Learning what a binder needs against a tetratricopeptide repeat protein

The target is a tetratricopeptide repeat protein from Variovorax, and the binder is a minibinder of 80 residues.

Target sequence: MHDGLEPEGGPELRSDAISLEAAIAMTGISKRTLWRRVSDGTIAKHKEDARGRAMLAFAQIVGLIKLELSDEDLHMIVKADSGDANAQADVGGMFFVAGRFDAAVYWFDLAAAQGSADAMQWLGNCHASGLGVPKDDSLAIMWIAKAASLGHPVACQQIQGMRAGCSEP

Starting binder, the first parent: MSKLAEDLEKLADKLKEKIPSPELREKIEEVIENATPSNLNEVILKLAELMRESDPKKKKSKIRKLLMAFIKKLQKLFAE

Backbone model:
Amino acid sequence: MHDGLEPEGGPELRSDAISLEAAIAMTGISKRTLWRRVSDGTIAKHKEDARGRAMLAFAQIVGLIKLELSDEDLHMIVKADSGDANAQADVGGMFFVAGRFDAAVYWFDLAAAQGSADAMQWLGNCHASGLGVPKDDSLAIMWIAKAASLGHPVACQQIQGMRAGCSEP
Amino acid sequence: MSKLAEDLEKLADKLKEKIPSPELREKIEEVIENATPSNLNEVILKLAELMRESDPKKKKSKIRKLLMAFIKKLQKLFAE
Repeated sequence: MHDGLEPEGGPELRSDAISLEAAIAMTGISKRTLWRRVSDGTIAKHKEDARGRAMLAFAQIVGLIKLELSDEDLHMIVKADSGDANAQADVGGMFFVAGRFDAAVYWFDLAAAQGSADAMQWLGNCHASGLGVPKDDSLAIMWIAKAASLGHPVACQQIQGMRAGCSEP
Repeated sequence: MSKLAEDLEKLADKLKEKIPSPELREKIEEVIENATPSNLNEVILKLAELMRESDPKKKKSKIRKLLMAFIKKLQKLFAE
């Protein structure tokens, strides 16, 4: 039977999954506590994804994030967790402006590892100010330089300002 | 280019309208008016800080989305 011919119901008929690591990062809840809630049935565990990651029912994680999230935000988080680098950078930015710097760095690290200049520039800010990571000016400059090498406009301006301060004849 | 600048003005107005404190609105306007290519990073960080002051319980997704949209368009403006 081809169920594609039947109209789908509302969102409650679908269950998105989120990786354990993303759940930890976005909620700040320890791995031990999340597994306890799986064992007591409060959070449903899904099959591992193609990468072998432990997956949890996203609907039961959403309320634990402690942010007002639109349906668009939720879809972007699922897309980010599936590996989309642009979504990862955008979700990182969302957590950054909300002041959730540990969660932001988690997503920025993933996006930067895939070559996202936006995420590299954000990581530069995080290291420069100690947001979600220890303050480290050397790491901040390294991330900004990488982003600038990829043409990131803000990072390019930041590098130009550094070179202008060291002007030579 | 003019369309991008028009979109930025509209987003800035919407962002300021969502801030209930006149003091915070004035600070936001001052930060935006002083934006240049050379201080864009500081502008972004200051706007994020002011947004967090207006929503200490982190409940207003609309303000957050407007700020993110504004930041993205501002970065694009200075790329051109």

The structures and the changes in binding described here all come from a computational model judging predicted interfaces, and none of them is measured.

What happens if Ile44, on the binder's helix 3, becomes glutamine, the edit I44Q? Result: the mutant is expected to reduce affinity, so the parent stays. In the parent, Ile44 packs against the target's Trp122, and Gln44 still does. Nearby, the binder's Ala48 shifts its packing from the target's Val97 to Phe96. A likely reason for the loss is polarity: a glutamine amide suits a large aromatic surface less well than a greasy isoleucine does.

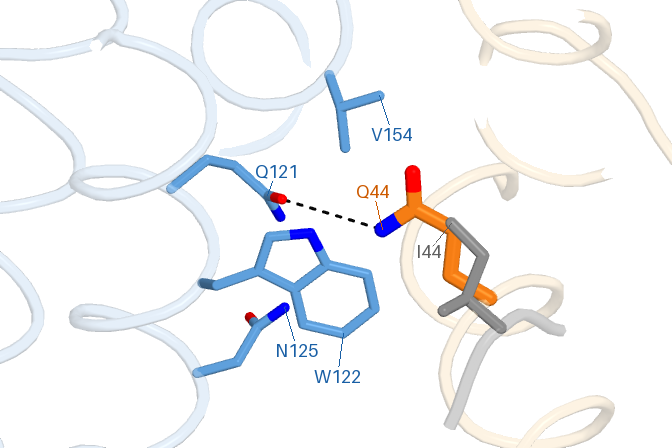
Close-up of I44Q near the target's Trp122 and Asn125, with the old side chain in gray, the new one in orange and the target's residues in blue. Dashes in these pictures mark polar contacts in a single prediction; the text goes by what most predictions agree on, which may be fewer bonds.

Now take two loop positions together, S38N + K58E. Does a larger polar residue at one, with a reversed charge at the other, help? Result: the pair is computed to be unfavorable, and the parent is kept. Ser38 only grazes the target's Gln157 and Lys58 only grazes its Glu68; neither replacement holds a steady contact. Arg52 of the binder also loses its hydrogen bond to the backbone of the target's Phe96, along with packing on Val97 and Ala98. A negative Glu58 near the negative Glu68 may contribute, but the two edits cannot be separated.

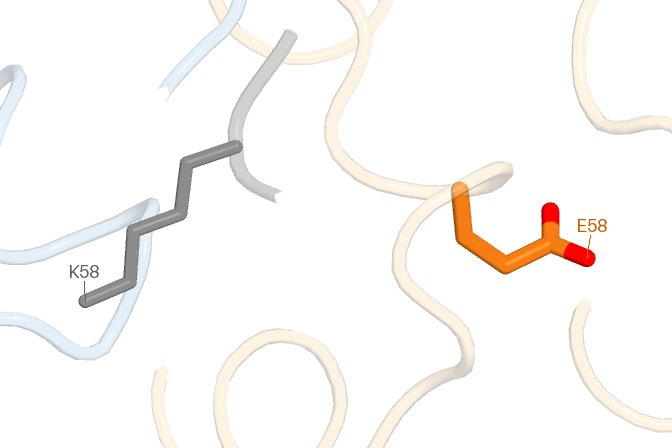
Close-up of K58E, with the old binder laid onto the new pose and no target residue close enough to be drawn.

Helix 4 comes next, with K65Y + L67H. Can an aromatic residue replace the lysine while histidine replaces the leucine? Result: the mutant is expected to reduce affinity by a large margin, and the parent does not change. Lys65 hydrogen-bonds to the target's Ser70 and forms salt bridges with Glu72 and Asp73, while Leu67 packs on Val97. For the mutant, the model offers no interface it can trust, so new contacts cannot be read. Tyr65 has no positive charge to pair with those acids, which probably matters, though L67H may share the blame.

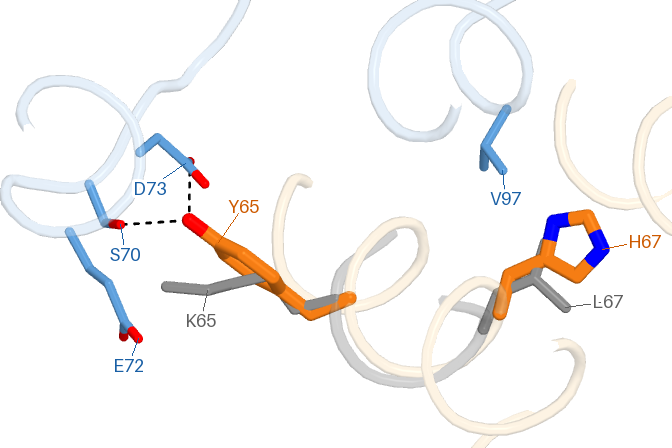
Close-up of K65Y and L67H, with the target's Ser70, Glu72, Asp73 and Val97 drawn.

Suppose position 65 becomes methionine while Ala48, on helix 3, grows to leucine: A48L + K65M. Is that a better use of the two sites? Result: this is computed to be strongly unfavorable, and the parent carries on. The starting contacts are Ala48 against the target's Val97, and Lys65 with Ser70, Glu72 and Asp73. The mutant's interface cannot be placed reliably. Methionine, like tyrosine, lacks the charge for a salt bridge, a plausible part of the problem, but the larger Leu48 arrives at the same time.

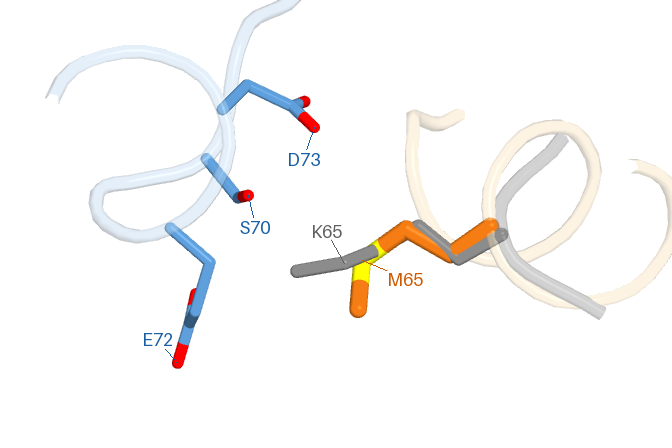
Close-up of K65M, with the target's Ser70, Glu72 and Asp73 drawn.

What of K58F + S61A, an aromatic residue in the loop and a trimmed side chain at position 61 of helix 4? Result: affinity is expected to fall, and the parent remains. Phe58 finds no lasting contact with the target, and Ala61 still packs on Glu68 as Ser61 does. The differences lie elsewhere: the binder's Arg52 loses its hydrogen bond to the backbone of Phe96, Leu45 leaves Asn125, and Asn41 trades packing on Gln158 for packing on Asn125. The contacts do not show which edit is responsible.

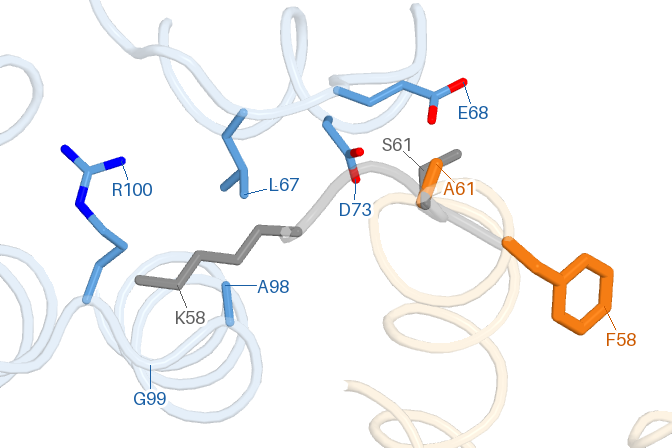
Close-up of S61A and K58F, with target residues including Glu68, Asp73 and Arg100 drawn.

Ala48 can also be enlarged by itself, and more modestly. Does A48V fill space usefully? Result: the mutant is computed to be unfavorable, so Ala48 stays in the parent. Val48 gains a contact, packing on both Phe96 and Val97 of the target where Ala48 touches only Val97. Yet Arg52 loses its hydrogen bond to the backbone of Phe96, and Leu45 moves from Asn125 to Leu131. One reading is that the bulkier side chain crowds a close-fitting spot, so that local packing is gained at its neighbors' expense.

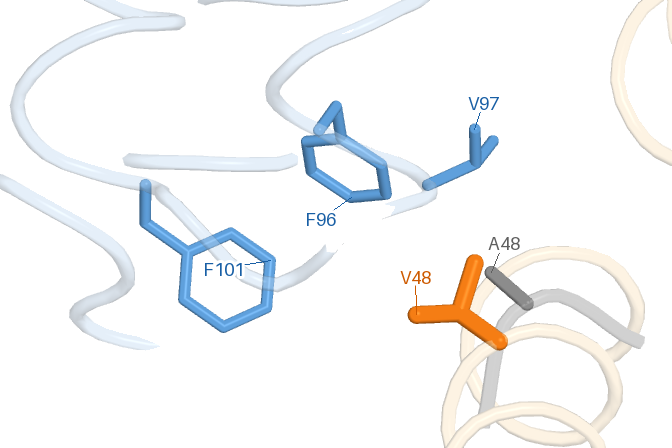
Close-up of A48V, with the target's Phe96, Val97 and Phe101 drawn.

Two more helix 3 positions change together in L45F + R52K. Will a larger ring and a different positive residue serve as well? Result: a large drop in affinity is expected, and the parent holds. Leu45 packs on the target's Phe96 and Asn125; Arg52 hydrogen-bonds to the backbone of Phe96 and packs along Val97, Ala98, Gly99 and Phe101. No dependable arrangement emerges for the mutant. Lysine keeps the positive charge, so loss of charge is not the explanation. The bulk of Phe45 is one suspect, but the pair leaves the cause open.

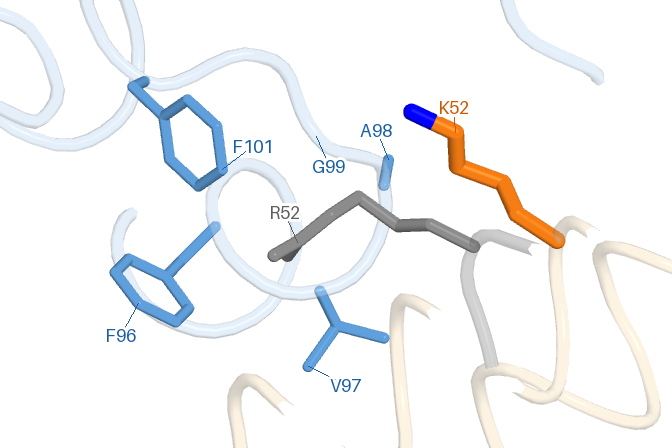
Close-up of R52K, with the target's Phe96, Val97, Ala98, Gly99 and Phe101 drawn.

On helix 4, is an aromatic ring at position 68 better than methionine, as in M68F? Result: it is computed to be highly unfavorable, and Met68 stays. Met68 packs on the target's Gly93 and Val97. Phe68 keeps Gly93, gives up Val97 and leans on Asp90 instead. Arg52 again loses its hydrogen bond to the backbone of Phe96, and its packing on Val97 as well. This is a single edit, so the predicted penalty belongs to it; a stiff ring probably fits here less easily than a flexible methionine.

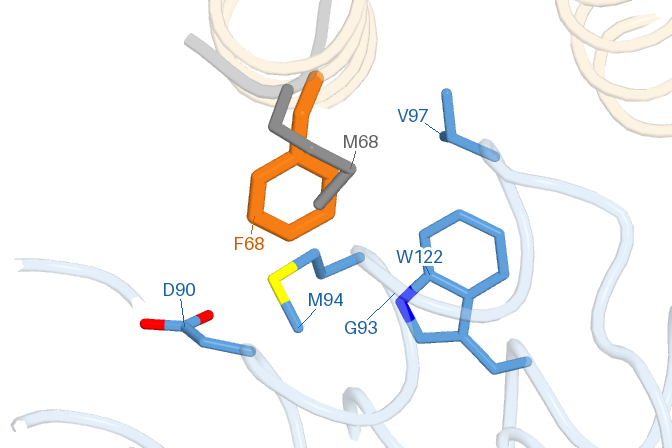
Close-up of M68F, with target residues including Asp90, Gly93 and Val97 drawn.

Asn41, on helix 3, can be shortened to serine. Does N41S keep enough of its polar character? Result: the mutant is expected to reduce affinity sharply, and the parent is unchanged. Asn41 hydrogen-bonds to the target's Gln121 and Asn125 and packs on Val154 and Gln158. Ser41 hydrogen-bonds to Asn125 and Gln158, but Gln121 and the packing on Val154 are lost. Swapping one polar residue for another is therefore not neutral here, perhaps because the shorter side chain reaches less of the surface.

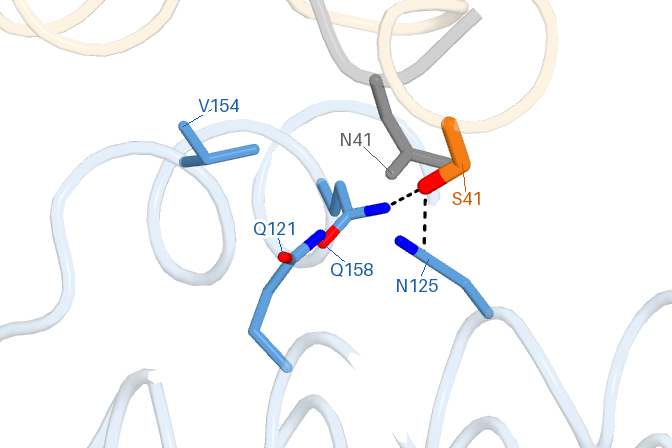
Close-up of N41S, with the target's Gln121, Asn125, Val154 and Gln158 drawn.

What if Leu67, on helix 4, stays greasy but becomes smaller, as in L67V? Result: this edit is computed to be unfavorable, and leucine is retained. Both side chains pack on the target's Val97, so the main contact survives. Around it, Arg52 loses its hydrogen bond to the backbone of Phe96, Leu45 loses Asn125, and Asn41 exchanges Gln158 for Asn125. Valine's smaller size may leave the contact less well filled.

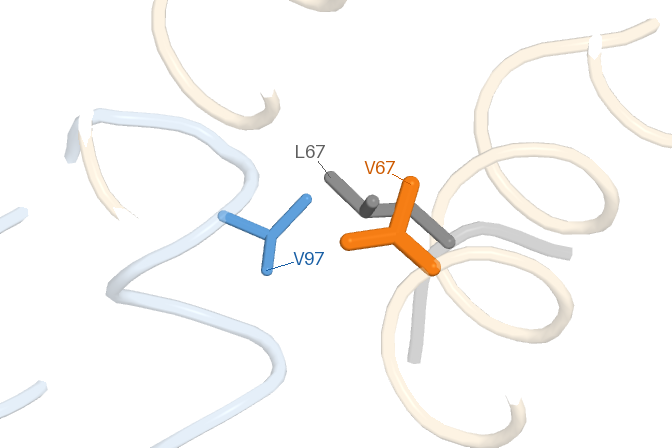
Close-up of L67V, with the target's Val97 drawn.

Can the same helix carry more polar residues, with M68E + I71Q? Result: affinity is expected to fall heavily, and the parent goes on as before. Met68 packs on the target's Gly93 and Val97, while Ile71 makes only a light touch on Val97. The model reaches no trustworthy interface for the mutant. A charged Glu68 is a poor match for greasy Val97, which may account for much of the loss, though I71Q is not tested alone.

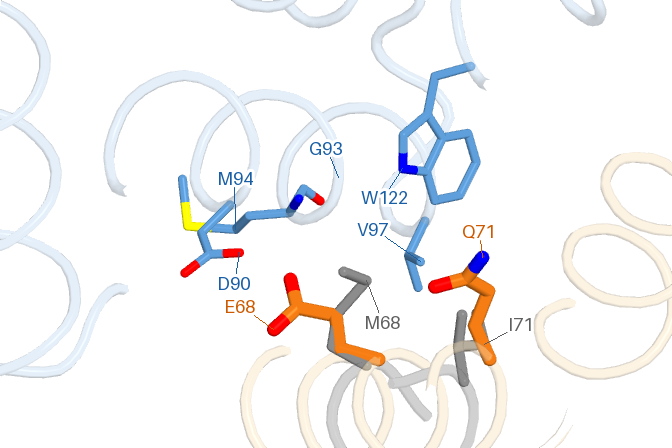
Close-up of M68E and I71Q, with target residues including Asp90, Gly93, Val97 and Trp122 drawn.

Arg64 also lies on helix 4. Can a neutral glutamine take its place, R64Q? Result: the mutant is computed to be very unfavorable, and Arg64 is kept. It forms a salt bridge with the target's Asp73, hydrogen-bonds to the backbone of Glu68, and packs on Met94 and Val97. With glutamine, no interface can be modelled with confidence. Because this edit stands alone, the predicted loss is its own, and the missing positive charge opposite Asp73 is the likeliest reason.

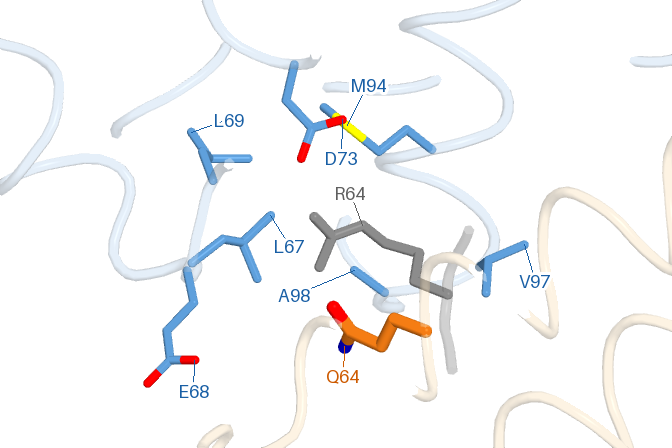
Close-up of R64Q, with target residues including Glu68, Asp73, Met94 and Val97 drawn.

Back in the loop, what does tryptophan do at position 58, the edit K58W? Result: it is expected to enhance affinity, and this mutant becomes the new parent. Oddly, Trp58 makes no steady contact with the target, while Lys58 only skims Glu68. The changes appear elsewhere: Asn41 now hydrogen-bonds to the target's Ser129 rather than Gln121 and Asn125, and packs on Asn125 rather than Gln158, while Ile44 adds packing on Phe96. The contacts do not explain how Trp58 brings this about.

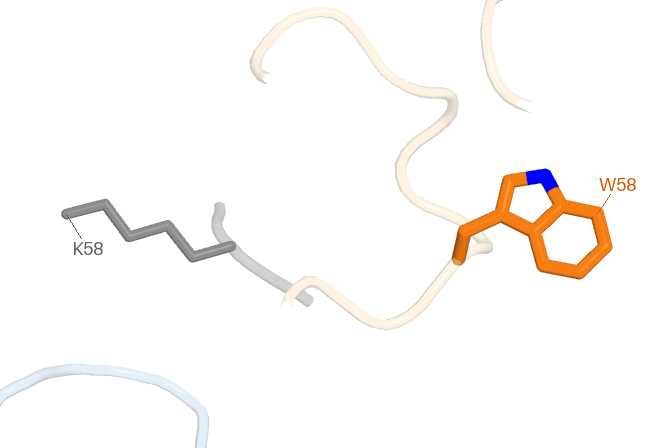
Close-up of K58W, with the old binder laid onto the new pose and no target residue close enough to be drawn.

With Trp58 now in the parent, would a second tryptophan help near the end of helix 4, A79W? Result: this is computed to be strongly unfavorable, and the Trp58 parent stands. Ala79 packs on the target's Pro153; Trp79 merely brushes Pro153 and Gly151. Some contacts appear, such as Ile71 on Trp122, but Gln75 loses Val154 and the backbone of Phe78 loses its hydrogen bond to Gln157. Tryptophan is probably too large for this small contact.

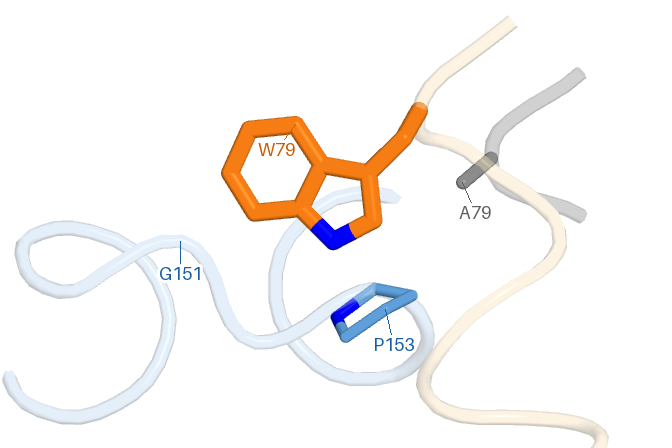
Close-up of A79W, with the old binder laid onto the new pose and the target's Gly151 and Pro153 drawn.

How does the parent take L45W + M68Q, a large ring on helix 3 and a polar residue on helix 4? Result: a large loss of affinity is expected, and neither edit is carried forward. In this parent, Leu45 packs on the target's Phe96, Phe101 and Leu131, and Met68 on Gly93 and Val97. The mutant has no interface firm enough to interpret. Trp45 may be too bulky and Gln68 too polar for these greasy contacts, but the pair cannot say which matters more.

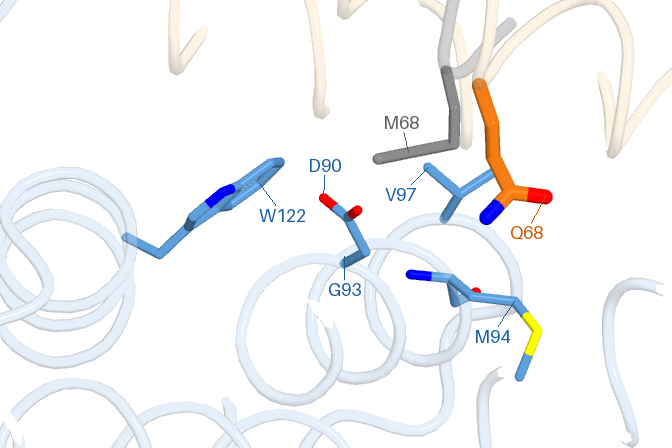
Close-up of M68Q, with target residues including Asp90, Gly93, Val97 and Trp122 drawn.

Would a greasy side chain do more than serine at position 61, as in S61I? Result: it is computed to be markedly unfavorable, and Ser61 remains. Ile61 packs more widely, on Glu68, Leu69 and Ser70 of the target, where Ser61 packs on Glu68 alone. But the backbone hydrogen bonds from residues 61 and 60 to Glu68 both disappear. Extra packing evidently does not compensate in the model, perhaps because a greasy side chain is a poor partner for a charged glutamate.

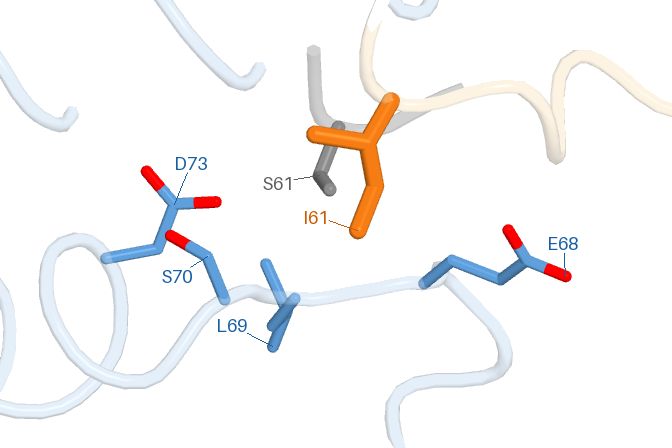
Close-up of S61I, with the target's Glu68, Leu69, Ser70 and Asp73 drawn.

What about I44Q + M68L, which makes helix 3 more polar and reshapes a greasy contact on helix 4? Result: affinity is expected to drop severely, and the parent persists. Ile44 packs on the target's Phe96 and Trp122, and Met68 on Gly93 and Val97. No reliable interface is found for the mutant. Gln44 again puts a polar group against aromatic residues, a likely handicap; whether Leu68 does harm by itself remains unknown.

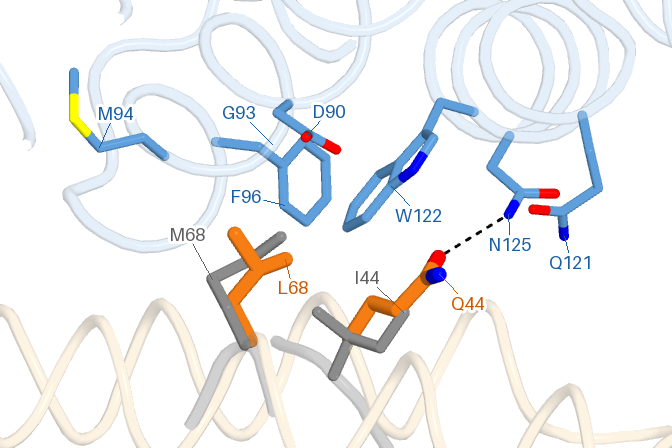
Close-up of M68L and I44Q, with target residues including Gly93, Phe96, Asn125 and Trp122 drawn.

Finally, consider L45I + R52Q, a reshaped greasy residue and a lost charge, both on helix 3. Does the parent gain or suffer? Result: the pair is computed to be favorable, and it joins Trp58 in the new parent. Ile45 keeps its packing on the target's Phe96 but gives up Phe101 and Leu131. Arg52 only skims the target in the previous parent, and Gln52 makes no steady contact, so there may be little to lose there. Leu40 leaves Val154, while Phe78 gains it and Ser61 adds Ser70. These mixed changes do not fully explain the gain, nor show which edit supplies it.

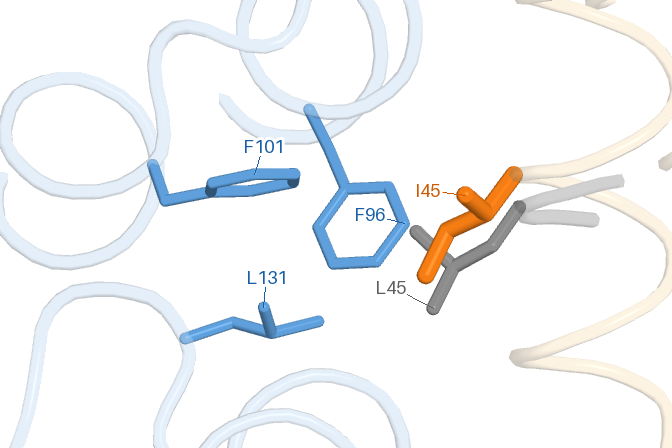
Close-up of L45I, with the target's Phe96, Phe101 and Leu131 drawn.

The best design overall is this last parent, which carries K58W + L45I + R52Q and is predicted to bind far better than the starting binder.

Final binder: MSKLAEDLEKLADKLKEKIPSPELREKIEEVIENATPSNLNEVIIKLAELMQESDPKWKKSKIRKLLMAFIKKLQKLFAE

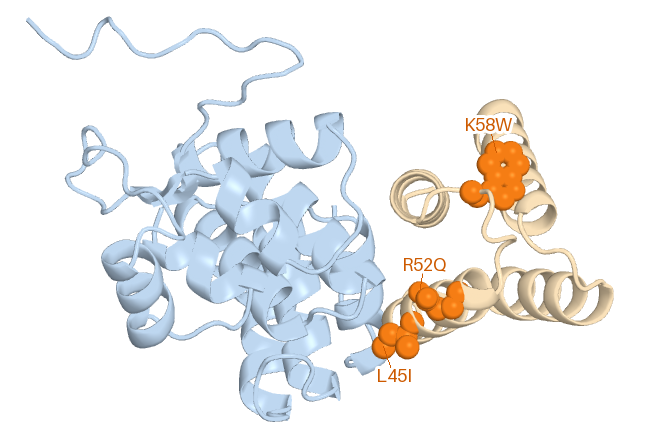
The whole final complex, with the target in pale blue, the binder in pale orange, and the side chains that differ from the start as orange spheres.

What, then, does this target want from a binder? The predictions favor positive charge on helix 4 facing the target's acids. Arg64 pairs with Asp73, and replacing it alone is costly. Lys65 pairs with Glu72, and both mutants that lack its charge fare badly, though each carries a second edit. Lys72 pairs with Asp90 but is never tested.

Between these charges, the predictions favor greasy side chains of the right size around Phe96, Val97 and Trp122. Isoleucine is preferred to glutamine at 44, alanine to valine at 48, leucine to valine at 67, and methionine to phenylalanine at 68. At 45, isoleucine appears in the best design, while phenylalanine and tryptophan appear only in losing pairs, so a preference for a branched, non-aromatic residue is likely but unproven.

Asn41 is favored over serine for its polar contacts around Asn125 and Ser129. Ser61 is favored over isoleucine beside Glu68, and small Ala79 over tryptophan beside Pro153. Trp58 is favored over lysine although its benefit is unexplained, and phenylalanine there, paired with S61A, does not share it. Gln52 is acceptable in the final setting, but its own effect is unknown.

The things to avoid, as the model sees it, are removing positive charge opposite the acids, putting polar groups into the greasy contacts, and adding bulk where the fit is already close. More contact at one position is no guarantee of stronger predicted binding.